# Editing a minibinder against a bacterial DUF2442 domain-containing protein

The target is a DUF2442 domain-containing protein from Bacteria, and the binder is an 89-residue minibinder.

Target sequence: MFSVDVIDVQPMAERKLKLRFSDQQVGIVDVDSIVGEYSGVFSPLLDPGFFQQVRVNDDLGTIMWPNGADLCPDVLYAHATGRTRELLAFSEP

Starting design: RRERILRRAREALEAIRRAAGEVETGSARWNNLMRFYYLVKRIVEILEQPEVDEAAFRAFRDHIKEVHAEADVPPEVRARLEALIREMQ

A model of the two together, with the target as the first chain:
Amino acid sequence: MFSVDVIDVQPMAERKLKLRFSDQQVGIVDVDSIVGEYSGVFSPLLDPGFFQQVRVNDDLGTIMWPNGADLCPDVLYAHATGRTRELLAFSEP
Amino acid sequence: RRERILRRAREALEAIRRAAGEVETGSARWNNLMRFYYLVKRIVEILEQPEVDEAAFRAFRDHIKEVHAEADVPPEVRARLEALIREMQ
């Protein structure tokens, strides 16, 4: 979609993340808005200590928590840049 | 072997795109499907290079294998991901 990788992540309070992308855009995302209900691999993210352990996985080009939970970099980018309407283009034929 | 993997990956992308069409774009369920779409799309991109980055391929293969087992995805998507995983082994 946007053809970007996440290159830096800084965990913040209230399950927010400050992200930098390969096109040098920087933005803050609210993980609550992306995950919704914290189930399965995402349930540990409710613990602030676990949430803080997020890292960029350079091989995957996105963020990942220690249990393998990850998020789509295009979704992250749309939220970080306020361009969530552009995600609709993916759903079009 | 490469062509078989690409065929299974493209089938998985189609199944994920169909499933995404049944849910609200940007919803939590939609975003969860996009996790797998991204991972499978990267497999296709890696295998389509003139020289395949084997380390990158293994990283995405291993991650897909690890996370698909507990994924909350529709049965058709799960079946396609499993077929892809078997082919990548």
């Amino acid at each position: 979609m946007f053809s970007v990788d996440v290159i830096d992540v800084q965990p913040m309070a209230e399950r927010k993340l400050k992200l930098r992308f390969s096109d040098q855009q920087v933005g803050i995302v609210d993980v609550d808005s992306i995950v919704g209900e914290y189930s399965g691999v995402f349930s540990p993210l409710l613990d602030p200590g676990f949430f803080q352990q997020v890292r960029v996985n350079d091989d995957l080009g996105t963020i990942m928590w220690p249990n393998g939970a990850d998020l789509c970099p295009d979704v992250l980018y749309a939220h970080a840049t306020g361009r969530t309407r552009e995600l609709l283009a993916f759903s079009e034929p | 072997r490469r062509e078989r993997i690409l065929r299974r990956a493209r089938e998985a992308l189609e199944a994920i795109r169909r499933a995404a069409g049944e849910v609200e774009t940007g919803s939590a369920r939609w975003n969860n499907l996009m996790r797998f779409y991204y991972l499978v799309k990267r497999i296709v991109e890696i295998l389509e290079q003139p020289e395949v980055d084997e380390a990158a391929f293994r990283a995405f293969r291993d991650h897909i294998k690890e996370v698909h087992a507990e994924a909350d995805v529709p049965p058709e998507v799960r079946a396609r991901l499993e077929a892809l995983i078997r082919e990548m082994q």

Nothing here was tested in the lab: the structures and the effects on binding are all model predictions.

## From helix 1 to helix 3

What happens when three positions change together, with A20V on helix 1, Y38H on helix 2 and A59V on helix 3? Against the starting design, which serves as the first reference, this mutant's predicted binding is stronger. A20 only grazes the target's F90, while V20 sits against both F90 and S91. H38 keeps Y38's hydrogen bond to the backbone of the target's L60 and its contact with P73, and adds C72. V59 covers the target's D59, as A59 does. Elsewhere, binder residue T25 loses its hydrogen bond to S91. The larger nonpolar side chain at 20 probably suits F90, but the three mutations arrive together, so none can claim the gain. All three carry forward into the new reference.

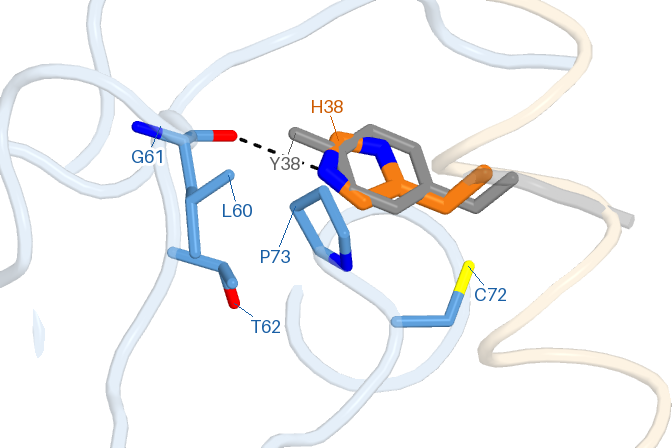
Y38H in close-up, with the old side chain in gray, the new one in orange and the target's L60, G61, T62, C72 and P73 in blue. Only one of the repeated predictions is pictured each time, with dashes for its possible hydrogen bonds; the text goes by what most predictions agree on, which may be fewer bonds.

## M34 and its neighbors on helix 2

Can a smaller, more polar side chain do the work of M34, in the middle of helix 2? With M34T, predicted binding is reduced. T34 still reaches the same three target residues as M34: C72, V75 and F90. The listed contacts at this position therefore don't separate the two, though binder residue R17 does lose its hydrogen bond to the backbone of F90. A likely reason is that threonine offers less nonpolar surface to these neighbors than methionine. The reference keeps M34.

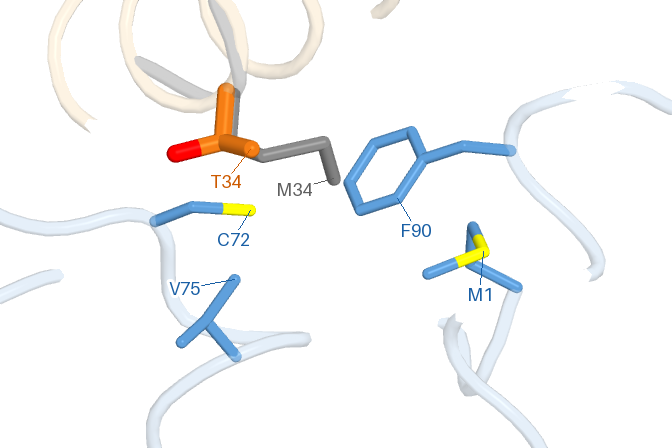
M34T beside the target's M1, C72, V75 and F90.

How does the same helix take Y37F, R42Q and E45M at once? The mutant is much less likely to bind, by the model, which can't settle on a placement it trusts, so the new side chains have no contacts worth reading. In the reference, Y37 rests on the target's F90, R42 forms a salt bridge with D5, and E45 just brushes S3. Glutamine has no charge to offer D5, which may be part of the problem, but the three mutations can't be told apart. The reference stays as it is.

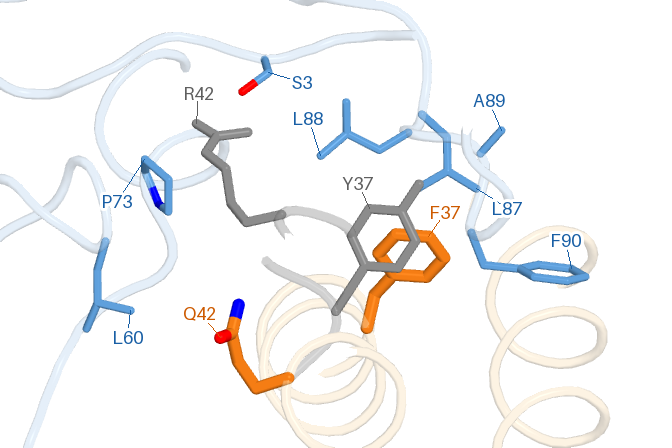
Y37F and R42Q, with the target's S3, L60, P73, L87, L88, A89 and F90.

## Between helix 2 and helix 3

What if L39F on helix 2 is joined by V59L and F60E on helix 3? This mutant ranks far lower than the reference. The binder takes up a different pose, in which F39 lies against the target's F42 while L59 and E60 have no steady contact with the target. In the reference, V59 covers D59, and F60 covers both D59 and L60. A glutamate at 60 would bring negative charge toward the target's own acidic D59, a plausible reason for the move, though the trial doesn't isolate it. None of the three is kept.

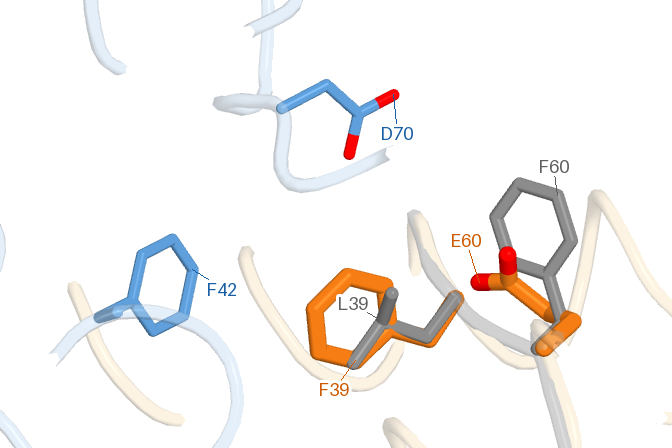
L39F and F60E near the target's F42 and D70, with the old binder laid onto the new pose.

Does trimming L33 on helix 2 to alanine matter? With L33A, predicted binding is improved. Neither L33 nor A33 has a steady contact with the target, so any benefit must be indirect. The one listed change is that the binder's R35 now also lies against the target's F42. That contact may help, but it is thin evidence for the whole gain, and the contacts leave the result largely unexplained. A33 joins the reference.

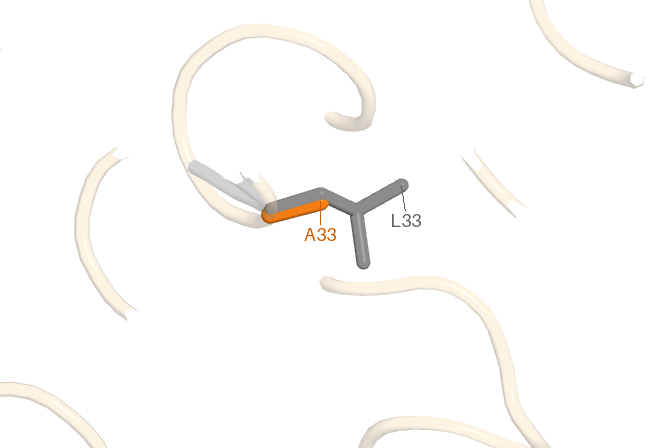
L33A on helix 2, where no target residue is close enough to be drawn.

Could R35K on helix 2, together with V59Y and F60L on helix 3, hold the same surface? Predicted binding is much weaker. In the reference, R35 forms a salt bridge with the target's D70, hydrogen-bonds to the backbones of G68 and D70, and lies against F42. K35 keeps only its packing against D70. Y59 gains contacts with N57 and D59 and a hydrogen bond to N57, while L60 still covers the target's D59 and L60. The thinner set of contacts at 35 looks like the likeliest cost, but the other two mutations may share it. The reference keeps R35, V59 and F60.

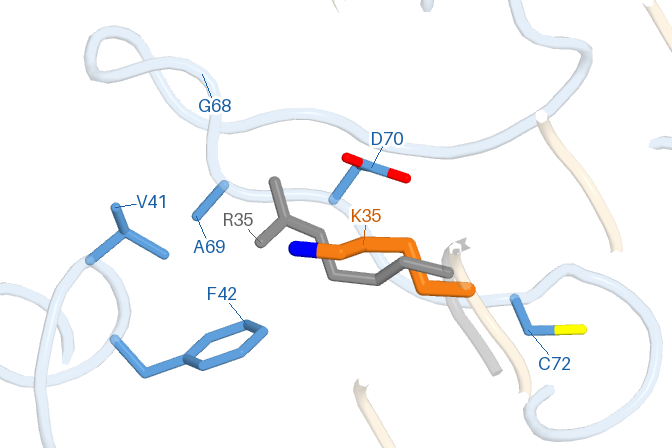
R35K among the target's V41, F42, G68, A69, D70 and C72.

## N31 and F60, at two edges of the site

Is there room for a negative charge at N31 on helix 2? The N31E mutant ranks far below the reference. N31 makes a hydrogen bond to the backbone of the target's I34. E31 gives that up for a hydrogen bond to the backbone of C72 and packing against F42 and L71. On paper that is a fair number of contacts, yet the prediction drops sharply. One inference is that a charged side chain is poorly suited to lying against nonpolar F42 and L71. N31 stays.

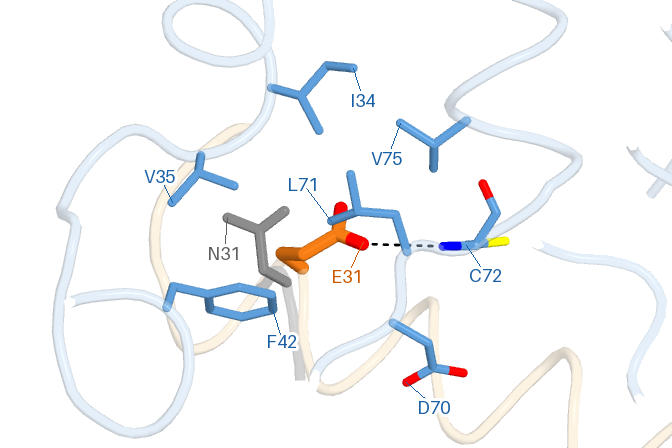
N31E near the target's I34, V35, F42, D70, L71, C72 and V75.

On helix 3, can F60 be swapped for a polar side chain of moderate size? F60Q is expected to hurt binding, a plain loss rather than a collapse. F60 lies across the target's D59 and L60, and Q60 only skims them. Nearby, the binder's R42 trades its hydrogen bond to the backbone of V4 for one to the backbone of D59, and V59 loses L60. The simplest reading is that glutamine, lacking an aromatic ring, covers L60 less well. F60 stays.

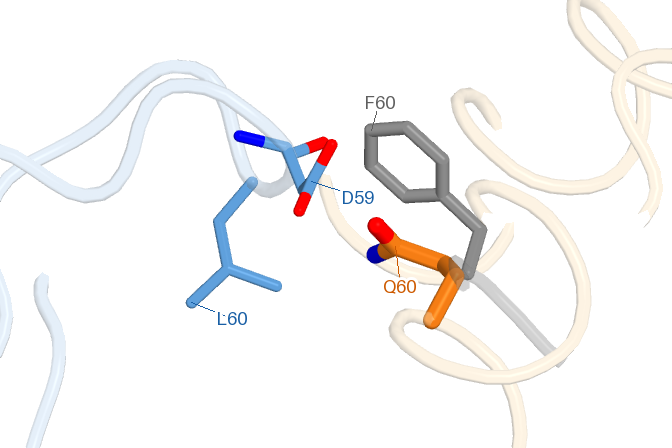
F60Q at the target's D59 and L60.

What does a much larger side chain do at 31, when N31W comes with K41R on helix 2 and H63Y on helix 3? Predicted binding is far weaker, although the new side chains look busy. W31 keeps the hydrogen bond to the backbone of the target's I34 and adds packing on I34, V35 and L71. R41 keeps K41's salt bridge with D74, and Y63 keeps H63's hydrogen bond to D70 while adding M64. The losses fall on the binder's R35, which gives up F42 and its hydrogen bonds to the backbones of G68 and D70. Tryptophan's bulk may disturb that neighbor, but the mutations aren't separated. All three are dropped.

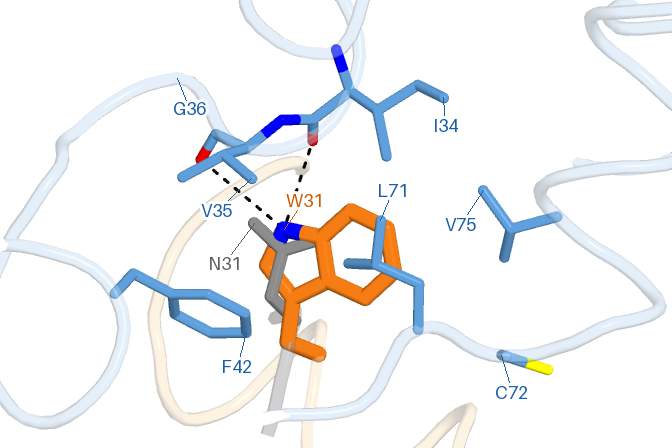
N31W with the target's I34, V35, G36, F42, L71, C72 and V75.

## Around the target's D70

What if the charge at 35 is reversed, with R35E, Y37W and L39I all on helix 2? By the model, this mutant is far less likely to bind, and its pose shifts. R35's salt bridge with the target's D70 is gone, and E35 turns up against L71 and C72 instead, with a hydrogen bond to the backbone of C72. W37 still rests on F90 but loses Y37's contact with M1 and its hydrogen bond to the M1 backbone. I39 has no steady contact. Like charges at E35 and D70 should repel, a likely contributor, though the other two mutations may also count. The reference is unchanged.

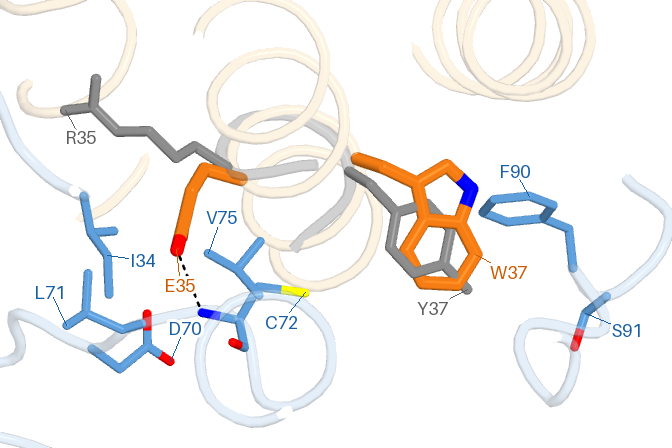
R35E and Y37W by the target's I34, D70, L71, C72, V75, F90 and S91, with the old binder laid onto the new pose.

How does a longer, firmly positive side chain fare at H63 on helix 3? H63R ranks higher than the reference. H63 covers the target's L60 and hydrogen-bonds to D70. R63 still covers L60, reaches M64 as well, forms a salt bridge with D70 and hydrogen-bonds to the backbone of G68. The binder's R35 loses its hydrogen bond to the D70 backbone but keeps its own salt bridge there. Positive charge facing the acidic D70 is the probable reason for the gain. R63 becomes part of the reference.

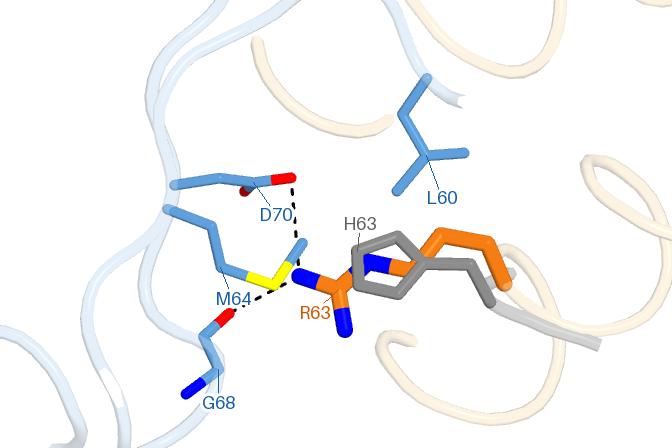
H63R facing the target's L60, M64, G68 and D70.

What does L39F on helix 2 do when tried alone? Predicted binding is essentially unchanged. L39 only grazes the target's L60, while F39 lies against D70. Around it, small exchanges run both ways: the binder's H38 picks up L60 and T62, while R63 loses M64 and E70 loses V41. These shifts may roughly cancel. The reference keeps L39.

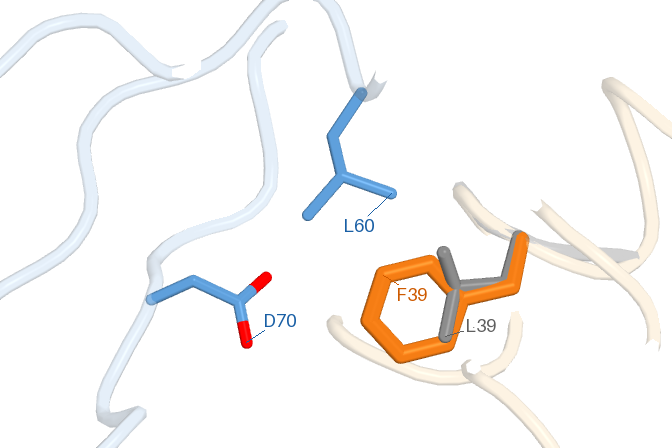
L39F near the target's L60 and D70.

Can R17L on helix 1 work alongside N32R and L39I on helix 2? The prediction falls a long way. R17 lies against the target's F90 and hydrogen-bonds to the backbone of E92; L17 keeps only F90. R32 gains a hydrogen bond to S39 and packing on F42, where N32 hardly reaches, and I39 loses L39's light touch on L60. Further off, the binder's G26 and A28 lose their backbone hydrogen bonds to G36 and E37. Leucine can't replace arginine's hydrogen bond, but which mutation does most of the damage is unclear. None carries forward.

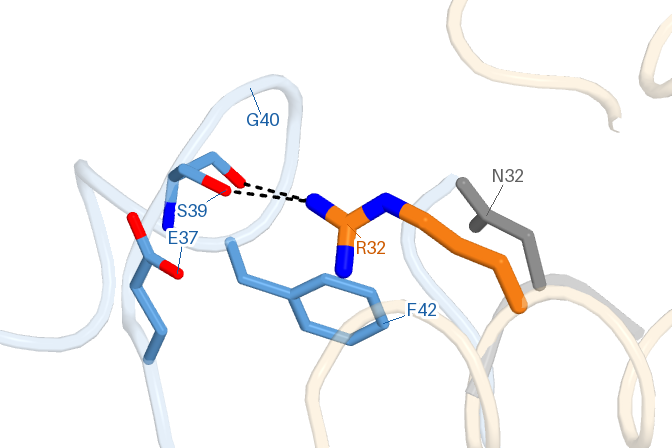
N32R close to the target's E37, S39, G40 and F42.

Do G21A on helix 1, R35K on helix 2 and R63F on helix 3 make a workable set? Predicted binding is sharply reduced, and the model offers no placement reliable enough to read contacts from. In the reference, G21 merely brushes the target's S91, while R35 and R63 each form a salt bridge with D70 and hydrogen-bond to the backbone of G68. Phenylalanine has no charge for D70, so R63F is a reasonable suspect, but only a suspect. The reference keeps all three original residues.

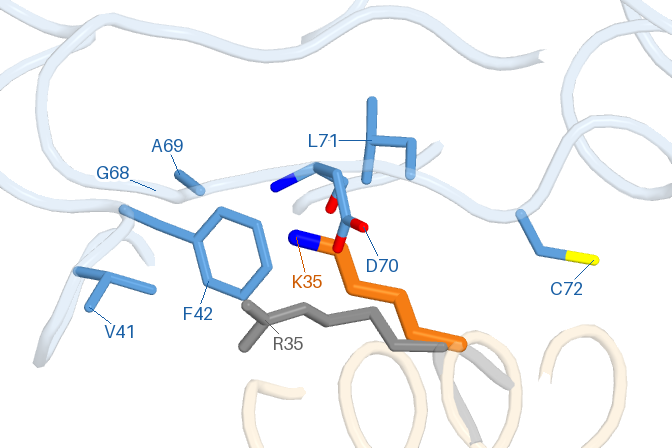
R35K laid onto the reference's pose, with the target's V41, F42, G68, A69, D70, L71 and C72.

## From E70 to the target's E37

Does one carbon of side-chain length matter at E70 on helix 3? With E70D, the model sees no real difference in binding. E70 lies against the target's V41, and the shorter D70 of the binder has no steady contact. Losing that touch costs nothing visible, which suggests that it contributes little. The reference keeps E70.

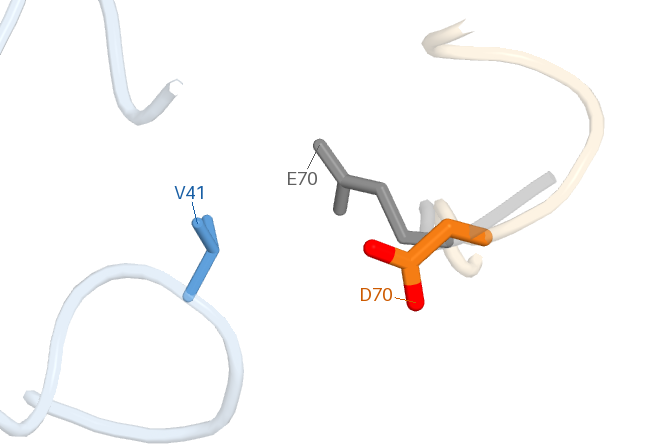
E70D beside the target's V41.

What is left if R35 on helix 2 becomes a small, neutral serine, with nothing else altered? R35S is predicted to bind less well, by a plain margin. S35 manages a hydrogen bond to the target's D70, but the salt bridge with D70 and the hydrogen bond to the G68 backbone both go. The backbone hydrogen bonds from the binder's G26 and A28 to E37 disappear too. Serine has no charge to pair with D70, which probably explains much of the loss. R35 stays.

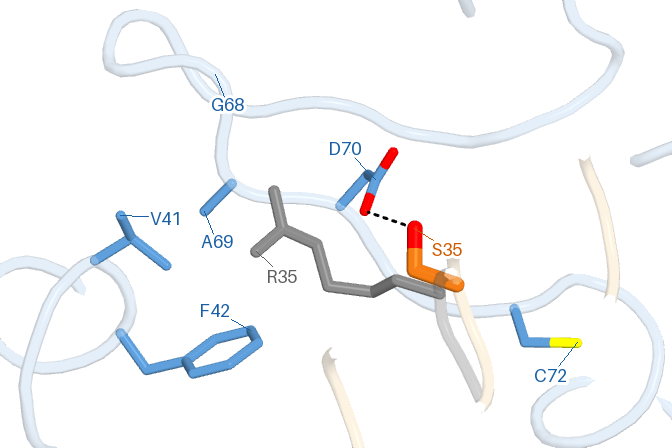
R35S among the target's V41, F42, G68, A69, D70 and C72.

What about A28M and R35L on helix 2 with R63G on helix 3? This mutant ranks far lower, again without a placement solid enough to interpret. In the reference, A28 makes a backbone hydrogen bond to the target's E37, while R35 and R63 both pair with D70. Replacing two arginines with neutral residues leaves D70 without either positive partner, a likely reason for the drop, although A28M can't be cleared. All three mutations are left behind.

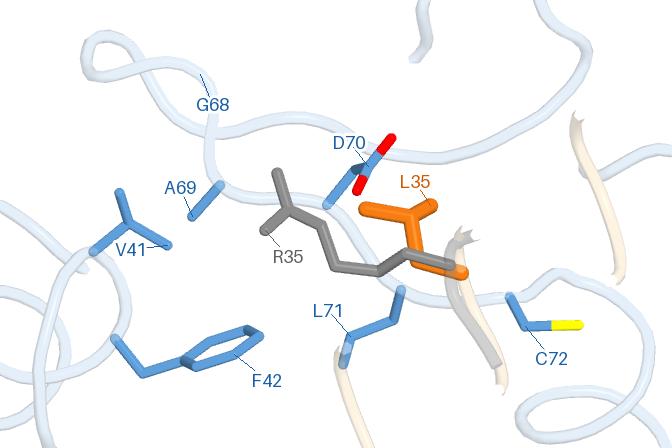
R35L laid onto the reference's pose, with the target's V41, F42, G68, A69, D70, L71 and C72.

And if position 28 simply loses its methyl group? A28G leaves predicted binding about where it was. G28 makes the same backbone hydrogen bond to the target's E37 that A28 does, which fits the flat result, since that bond doesn't involve the side chain. The reference keeps A28.

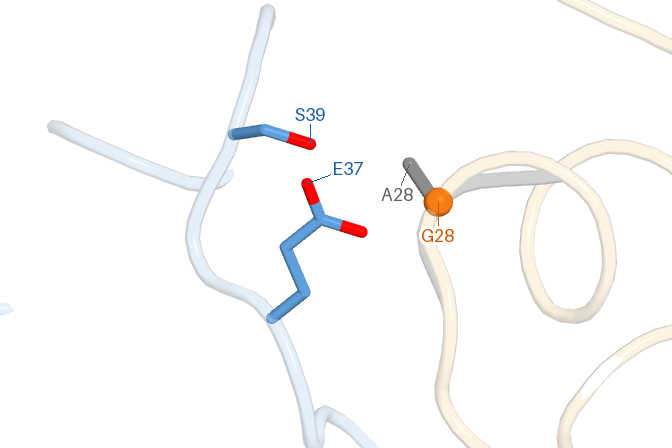
A28G near the target's E37 and S39.

## Beside the target's F90

How does position 34 on helix 2 respond to a negative charge? M34D is expected to hurt binding badly, and the model has no dependable pose for it. M34 lies against the target's C72, V75 and F90. Aspartate is short and charged, a poor match for such largely nonpolar company, and that is the likely reason. M34 stays.

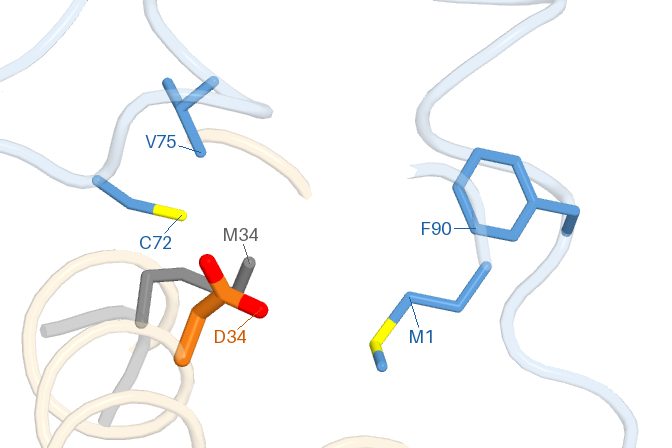
M34D with the target's M1, C72, V75 and F90.

## The whole interface

The best design overall is the reference that H63R produces. It carries A20V, L33A, Y38H, A59V and H63R, and its predicted binding is far stronger than the starting design's.

Final design: RRERILRRAREALEAIRRAVGEVETGSARWNNAMRFYHLVKRIVEILEQPEVDEAAFRVFRDRIKEVHAEADVPPEVRARLEALIREMQ

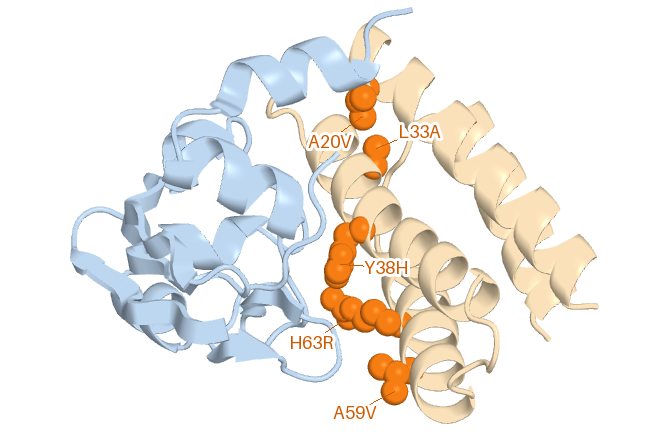
The whole final complex, with the target in pale blue, the binder in pale orange and the side chains that differ from the start as orange spheres.

## What this target wants from a binder

The predictions favor a binder that answers the target's acidic residues with positive charge. D70 is the clearest case. R63 ranks above histidine, and R35 ranks above serine, each in a single mutation. Lysine, leucine and glutamate at 35 all appear in mutants that fall far, but always in company. K41 and R42 form salt bridges with D74 and D5; keeping them is sensible, though neither is tested alone.

Next come the nonpolar contacts. Position 34 favors methionine against C72, V75 and F90: threonine weakens the prediction and aspartate ruins it. Position 60 favors phenylalanine over glutamine against L60. V20 beside F90 and Y37 beside M1 and F90 fit the same pattern, but they are only changed alongside other residues, so their own shares are unknown.

Position 31 favors asparagine, with its hydrogen bond to the I34 backbone. Glutamate there is strongly disfavored, and tryptophan fails in a combined mutant. Some positions are forgiving: L39F, E70D and A28G each change little when made alone. L33A is a reminder that a residue without target contacts can still matter.

The things to avoid are negative charge at 31 or 34, loss of positive charge near D70, and the assumption that more contacts mean better binding. N31E gains several and still ranks far lower.